# Editing a nanobody against a CheY-like protein

The target is a CheY-like chemotaxis protein from Catenuloplanes, and the sequence used here may be just one domain of it. The binder is a nanobody, numbered sequentially along its chain, as is the target.

Target sequence: MAHVIAAEDEPEIQQLLRLILERAGHTVIVVGDGAAVLAAVAEHRPDLVLLDLGLPHVGGLDLCRALRGDPATGALPIGVVSGQITPPFTAVYDAGATAVLVKPFTRAQLLELVDTLSAVPVAPSRPGSADQYA

Starting nanobody: QVQLQESGGGSVQAGGSLTLSCAASGYTDGIFVRGWFRQAPGKENEGVAAIMTITDMTTYADSVKGRFTISRDNAKDTVYLRMNSLKPEDTAIYYCASESLDDDDVEEYDYWGQGTQVTVSS

In silico complex, binder last:
Amino acid sequence: MAHVIAAEDEPEIQQLLRLILERAGHTVIVVGDGAAVLAAVAEHRPDLVLLDLGLPHVGGLDLCRALRGDPATGALPIGVVSGQITPPFTAVYDAGATAVLVKPFTRAQLLELVDTLSAVPVAPSRPGSADQYA
Amino acid sequence: QVQLQESGGGSVQAGGSLTLSCAASGYTDGIFVRGWFRQAPGKENEGVAAIMTITDMTTYADSVKGRFTISRDNAKDTVYLRMNSLKPEDTAIYYCASESLDDDDVEEYDYWGQGTQVTVSS
Repeated sequence: MAHVIAAEDEPEIQQLLRLILERAGHTVIVVGDGAAVLAAVAEHRPDLVLLDLGLPHVGGLDLCRALRGDPATGALPIGVVSGQITPPFTAVYDAGATAVLVKPFTRAQLLELVDTLSAVPVAPSRPGSADQYA
Repeated sequence: QVQLQESGGGSVQAGGSLTLSCAASGYTDGIFVRGWFRQAPGKENEGVAAIMTITDMTTYADSVKGRFTISRDNAKDTVYLRMNSLKPEDTAIYYCASESLDDDDVEEYDYWGQGTQVTVSS
């Protein structure tokens, strides 16, 4: 179980992220504007953040740099979830992202990203409903 | 349960075009990703294209970028794969697949069609 802030401005994707992650037992706070992300992180103290790069007002790469530059959040796991990036993700990792997920994504891919960001000690095998430890 | 039915396959000469369709029926409300896969003789199944049904975000295999276009008609629960500039190496059985929020299975893509043959002759 992780406390997640998801920064995403598309309402349908906001709902998708909330439904997938809450069904898996995570708590999710969705932020639709990049300008609100840093305040939300400070207020809610999440275990990890998911950032779309195309947020209004403050973009996701600038948010990665801001989080890494603040000692209070410098180690916060950051997942970038975006449809406008291709490998290699050098600029995204240079900005401070921990991991990257490209849209479109499946339920299993999203849950694996969150498991990885939650400091799972070993890179997990493909999880899905087996993550429920069936 | 969701049922997927591909159509539009056939034979065409290199450089030609085909459009595949995949109609979904049954309980389709939770479907949020649909994709096309293909399997050539003696090869593993590979992803070709995918689209989010709640937005128009798409992705393509490198081998088909610029030649293939995935699109959707949510009112008909149908996705299309328009294939232009076909090459002999595009010869394969093409399968459509869908991912649903209503299924918590470990597998990527919960539902699969039976496949449609595409043959591209030189």

The site combines a largely hydrophobic helical face (Ile13, Leu16, Leu19 and Ile20, flanked by Glu12 and Arg23) with a loop running from Lys103 to Thr106 and the helix beyond, which carries Arg107 and Ala108. At the outset, the nanobody's CDR1 and CDR2 lie against the hydrophobic face and the loop, while its acidic CDR3 gathers around target Thr106 and Arg107.

All structures and binding effects here are computed from modelled interfaces, not measured. Each step edits the parent sequence, meaning the best design so far, and is compared with it.

## Step 1: F32K and V33F

These CDR1 edits are predicted to diminish binding, so the parent sequence stays. Binder Phe32 rests on target Leu16, Ile20, Thr106 and Arg107, whereas Val33 only grazes target Phe105. The variant cannot be placed reliably. Lysine plausibly suits those hydrophobic and basic neighbours poorly, though the bulk added at 33 could also matter.

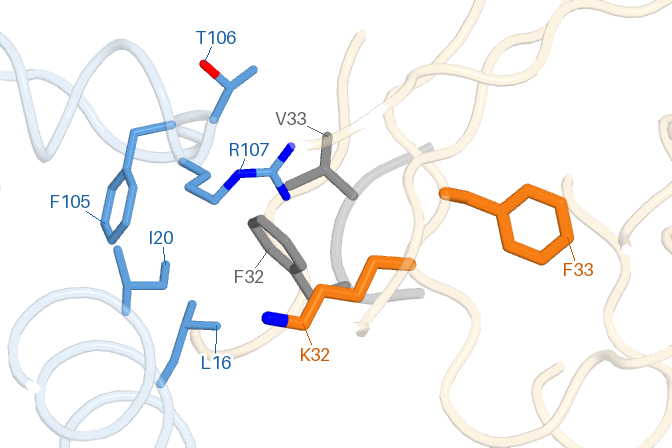
F32K and V33F overlaid on the parent pose near target Leu16, Ile20 and Phe105, with old side chains gray, new ones orange and target residues blue. These views use one predicted model apiece and draw its polar contacts as dashes; the description keeps to bonds found in a majority of the models.

## Step 2: D104N and V106I

Predicted binding is essentially unchanged by this CDR3 pair, which is not kept. Binder Asp104 and Val106 only brush target Arg107 and Ala108, respectively. Modest changes at the rim might well matter little, but the variant's pose is uncertain, which weakens that reading.

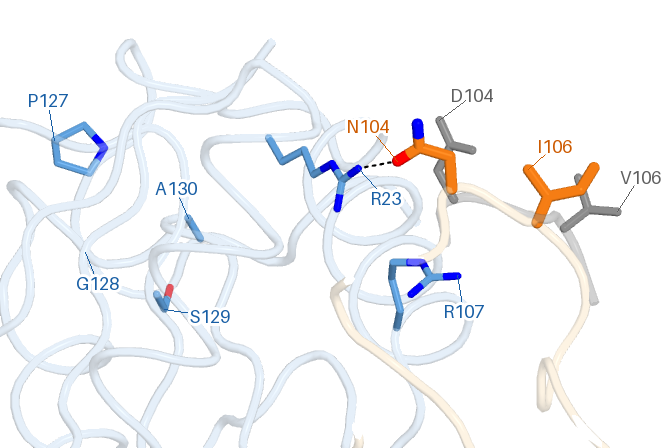
D104N and V106I, with target Arg23 and Arg107.

## Step 3: F32L, I54H and E108Y

This combination is predicted to diminish binding and is dropped. It removes the binder's aromatic ring at 32, the Ile54 that lies against target Glu12, Ile13 and Leu16, and the Glu108 that hydrogen-bonds to target Gln109. With all three CDRs altered and no dependable pose, the loss cannot be assigned to one edit.

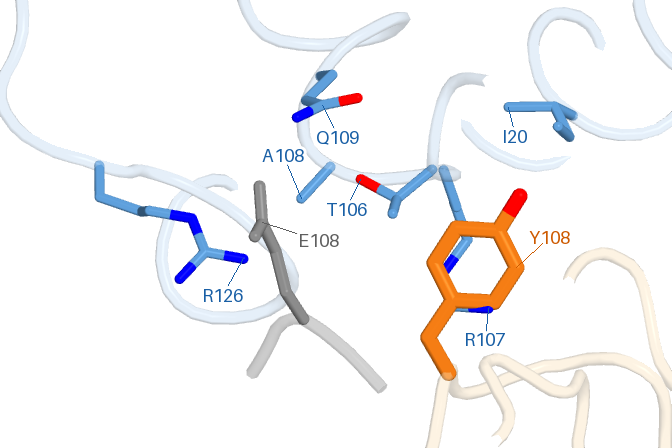
E108Y overlaid on the parent pose beside target Thr106, Ala108 and Gln109.

## Step 4: V33L and E108D

Together these edits are predicted to boost binding, and both enter the parent sequence. Where binder Val33 hardly reached target Phe105, the longer Leu33 packs against target Pro104 and Thr106. Binder Asp108 stays against target Thr106 and hydrogen-bonds to it, replacing the glutamate's bond to Gln109. Both changes seem to tighten the fit around the target loop, and either could account for the gain.

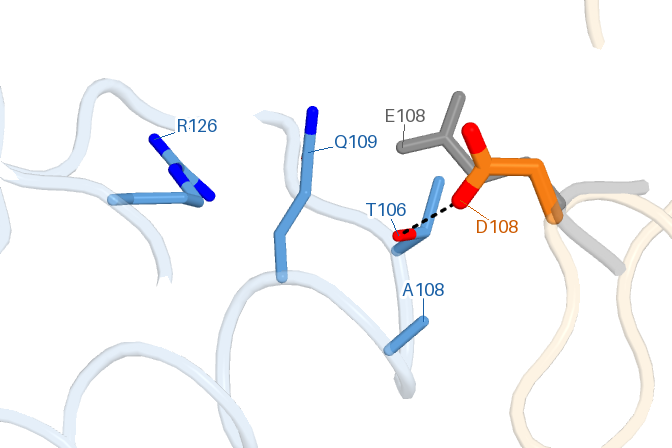
E108D, with target Thr106, Ala108 and Gln109.

## Step 5: A50N and Y109P

Here the edits are predicted to diminish binding sharply, and neither is retained. Binder Ala50 sits just within reach of target Pro104, and Tyr109 leans on target Thr106. No convincing pose emerges. Asparagine may crowd the proline with a polar group, while the new binder proline removes an aromatic surface and could distort CDR3.

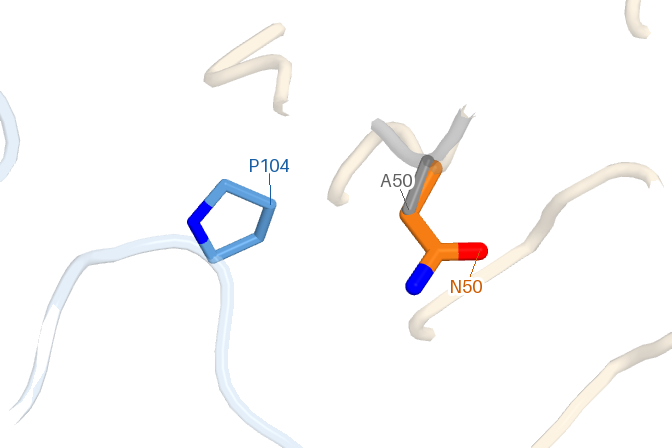
A50N overlaid on the parent pose next to target Pro104.

## Step 6: M57D, D104R and D110H

The trio is predicted to boost binding and is carried forward. Binder Asp57 packs against target Lys103 as the methionine did, and the opposite charges may help, although no salt bridge appears.

The other contacts do not explain the gain. Binder Arg104, replacing a peripheral aspartate, brings a like charge near target Arg23. Binder His110 gives up the salt bridge to target Arg107, and Ile54 loses touch with target Leu16. A favorable set can contain unhelpful edits.

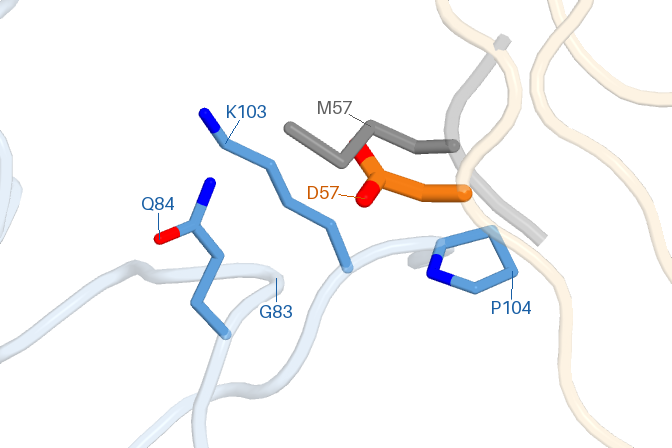
M57D, with target Gly83, Lys103 and Pro104.

## Step 7: M52V and D57N

These CDR2 edits are predicted to diminish binding greatly, leaving the parent sequence in place. Binder Met52 covers target Pro104 and Phe105, and Asp57 adjoins target Lys103. The variant's placement is unresolved, but valine may be too short to fill the methionine's space, and asparagine forfeits any charge attraction to the lysine.

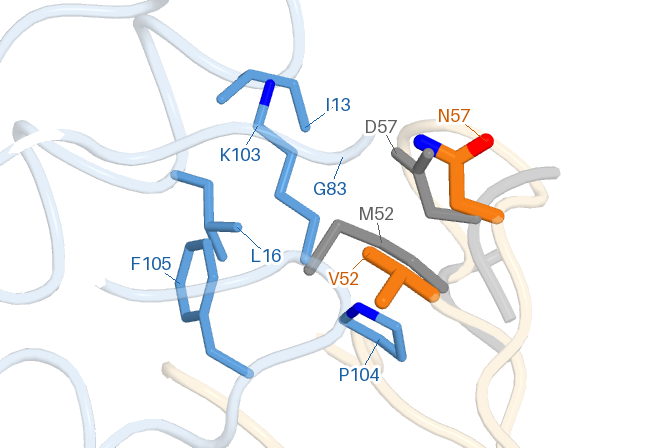
M52V and D57N overlaid on the parent pose near target Lys103, Pro104 and Phe105.

## Step 8: F32Y and D105Q

This pair is predicted to leave binding about where it was and is not adopted. Binder Tyr32 keeps the phenylalanine's contact with target Leu16, suggesting room for a hydroxyl. Binder Gln105 makes a backbone hydrogen bond to target Arg107, which Asp105 only skimmed, yet the added bond brings no clear net benefit.

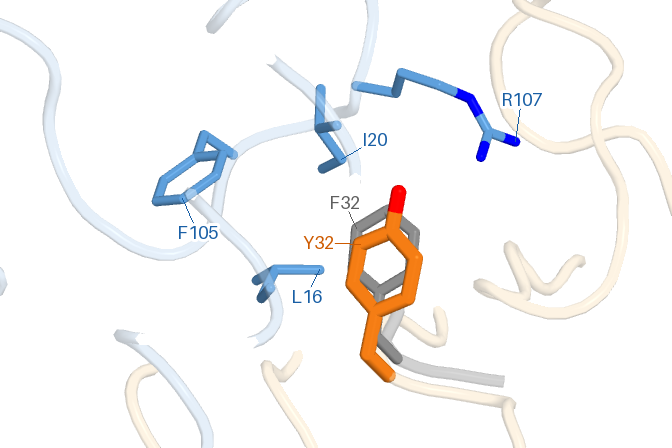
F32Y, with target Leu16, Ile20 and Phe105.

## Step 9: D57Y and R104D

Making these edits is predicted to diminish binding severely, so they are discarded. Restoring binder Asp104 should relieve the like-charge pairing with target Arg23, but the complex no longer models with confidence. Since earlier parent sequences accommodated Asp104, suspicion falls on Tyr57, which puts a large ring where aspartate met target Lys103.

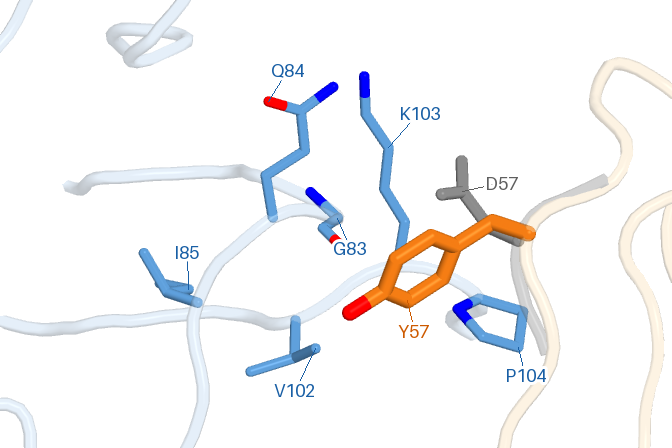
D57Y overlaid on the parent pose beside target Gly83, Lys103 and Pro104.

## Step 10: A50I, T55Y and D103Y

All three together are predicted to diminish binding substantially, and the parent sequence stands. Binder Ala50 borders target Pro104, Thr55 sits on target Ile13, and Asp103 makes a backbone hydrogen bond to target Arg107. Each replacement is larger, so crowding is plausible, but without a trustworthy pose it cannot be located.

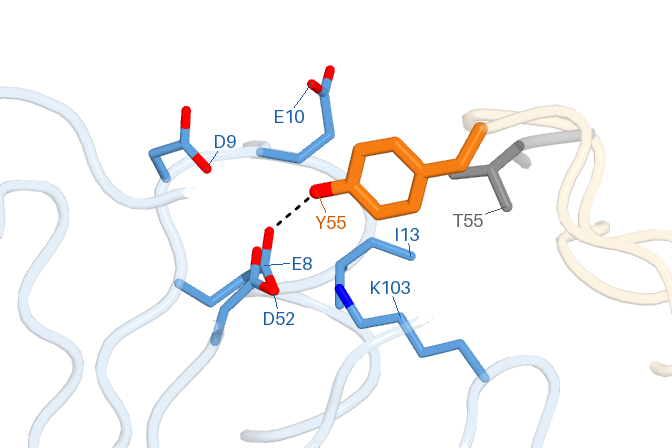
T55Y, with target Glu10, Ile13 and Lys103.

## Step 11: M52F and I54D

The pair is predicted to diminish binding steeply and is set aside. Binder Met52 contacts target Pro104 and Phe105, while Ile54 contacts target Glu12 and Ile13. The variant finds no settled pose. An aspartate facing a glutamate and a hydrophobic side chain looks unfavorable, and could mask whatever Phe52 does.

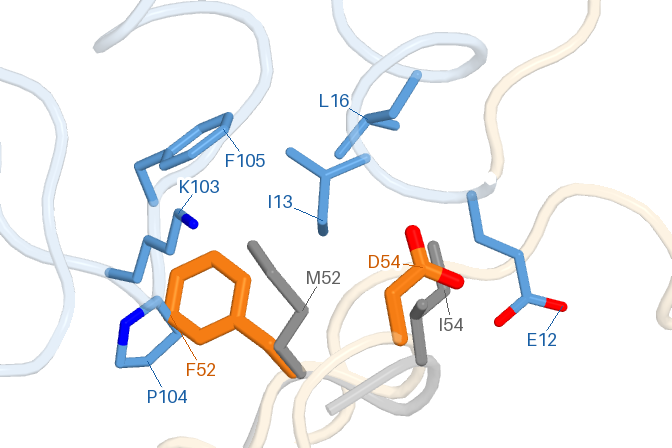
M52F and I54D overlaid on the parent pose near target Glu12, Ile13, Pro104 and Phe105.

## Step 12: I54S and E99A

Trimming these side chains is predicted to diminish binding, and neither edit is kept. Binder Ser54 still touches target Glu12 but no longer reaches Ile13. Binder Glu99 packed on target Thr106 and Arg107, salt-bridged to that arginine and hydrogen-bonded to its backbone, whereas Ala99 makes no lasting contact. Both losses probably contribute.

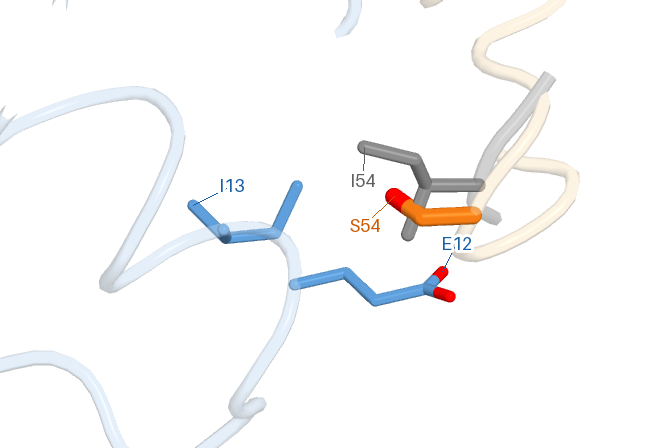
I54S, with target Glu12 and Ile13.

## Step 13: F32Y and D105S

This pairing is predicted to boost binding, and it becomes the parent sequence. Binder Tyr32 keeps the ring on target Leu16 and now reaches Ile20, which binder Leu101 lets go. Binder Ser105 turns a glancing contact with target Arg107 into a backbone hydrogen bond, and binder Asp103 gains a salt bridge to the same arginine.

Step 8 differs only in having glutamine at 105, so serine is the favored residue of the two. Both make the backbone bond, so perhaps the smaller side chain lets CDR3 settle better.

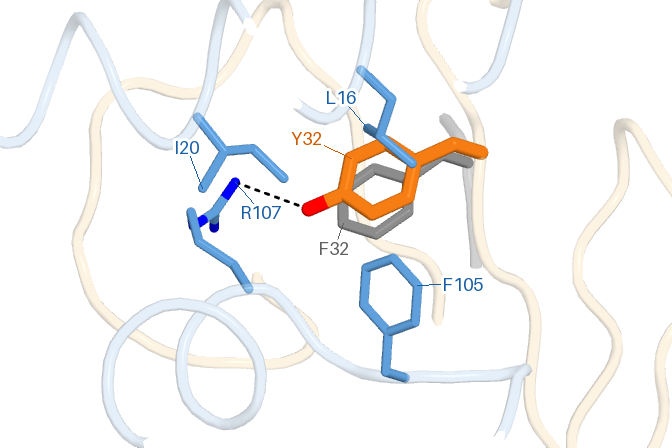
F32Y, with target Leu16, Ile20 and Arg107.

## Step 14: M52F and D57Y

These edits are predicted to diminish binding markedly and go no further. Binder Met52 now spans target Ile13, Lys103, Pro104 and Phe105, with Asp57 also against Lys103. The variant has no well-defined pose. Tyr57 again accompanies a large loss, as in step 9, although Phe52 is not cleared by this comparison.

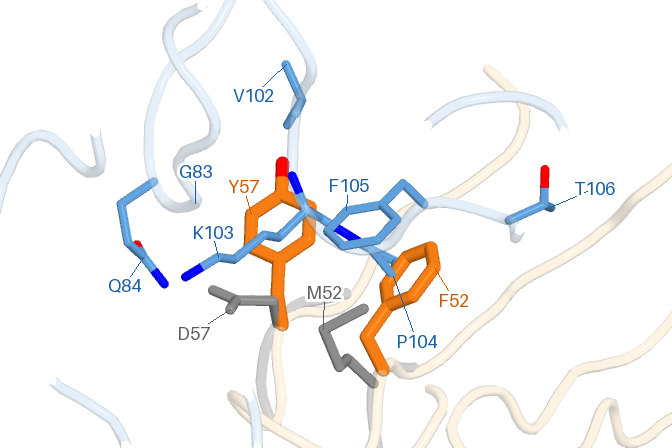
M52F and D57Y overlaid on the parent pose near target Lys103, Pro104 and Phe105.

## Step 15: M52F and H110D

In this combination the edits are predicted to boost binding, and both are carried forward. Binder Phe52 keeps the methionine's contacts and adds target Leu16, linking the helical face to the loop. Binder Asp110 restores the salt bridge to target Arg107 that histidine lacked, while binder Asp103 loses its bonds to that arginine. Elsewhere, binder Leu33, Ile54 and Thr55 pick up target Pro104, Leu16 and Glu10, respectively.

The two edits share the credit. Still, Phe52 can evidently fit, which points toward Asp54 and Tyr57 as the problems in steps 11 and 14.

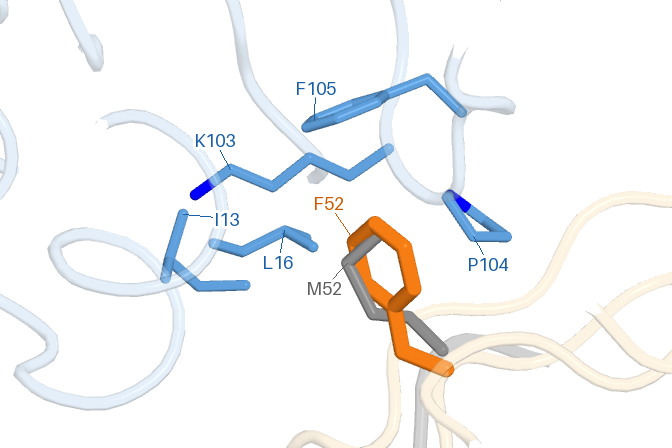
M52F, with target Ile13, Leu16, Pro104 and Phe105.

## Step 16: I54N, E107Y and Y109N

This set is predicted to diminish binding heavily and is not taken up. Binder Ile54 packs against target Glu12, Ile13 and Leu16, Glu107 makes a backbone hydrogen bond to target Arg107, and Tyr109 rests on target Thr106. The new pose is too uncertain to interpret, but asparagines at 54 and 109 would plausibly offer poorer packing.

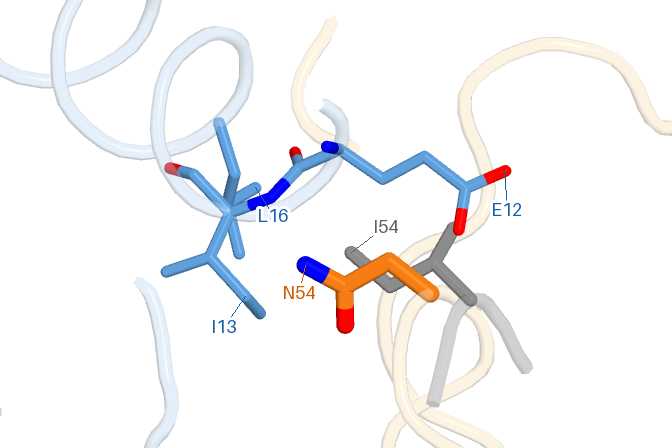
I54N overlaid on the parent pose against target Glu12, Ile13 and Leu16.

## The resulting design

The best design comes from step 15. It has a confidently modelled interface and is predicted to bind far better than the start. It carries F32Y, V33L, M52F, M57D, D104R, D105S and E108D, with position 110 back at aspartate.

Final nanobody: QVQLQESGGGSVQAGGSLTLSCAASGYTDGIYLRGWFRQAPGKENEGVAAIFTITDDTTYADSVKGRFTISRDNAKDTVYLRMNSLKPEDTAIYYCASESLDDRSVEDYDYWGQGTQVTVSS

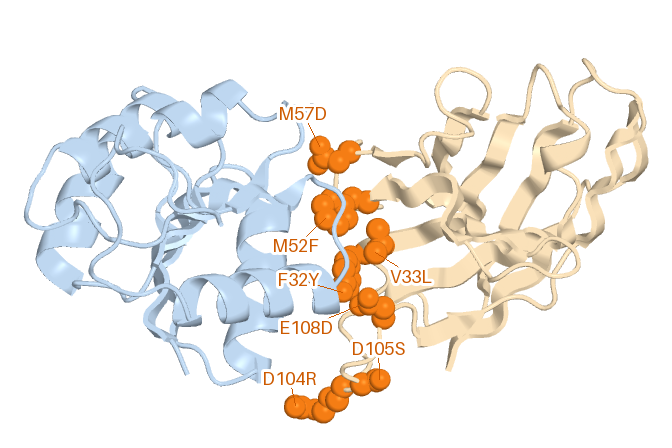
The final complex, with the target pale blue, the binder pale orange and side chains that differ from the start as orange spheres.

## What this target wants

The predictions favor hydrophobic cover over target Ile13, Leu16, Pro104 and Phe105. On the binder, that means an aromatic ring at 32, leucine at 33, a long or aromatic hydrophobe at 52 and isoleucine at 54, with Leu101 against target Leu16 and Leu19.

Around target Thr106 and Arg107, they favor acidic side chains and backbone hydrogen bonds. Binder Glu99 and Asp110 engage the arginine, as do backbone bonds involving Ser100, Ser105 and Glu107, while Asp108 and Tyr109 hold the threonine. Aspartate at binder 57 appears to suit target Lys103. Binder Arg104 is retained, but nothing shows that it helps.

The predictions lean against lysine or leucine at binder 32, valine at 52, polar replacements at 54, larger residues at 50, tyrosine at 55 or 57, and removing Glu99 or Tyr109. These all came in combined edits, so the firmest warnings are those that recur, at 50, 54, 57 and 109.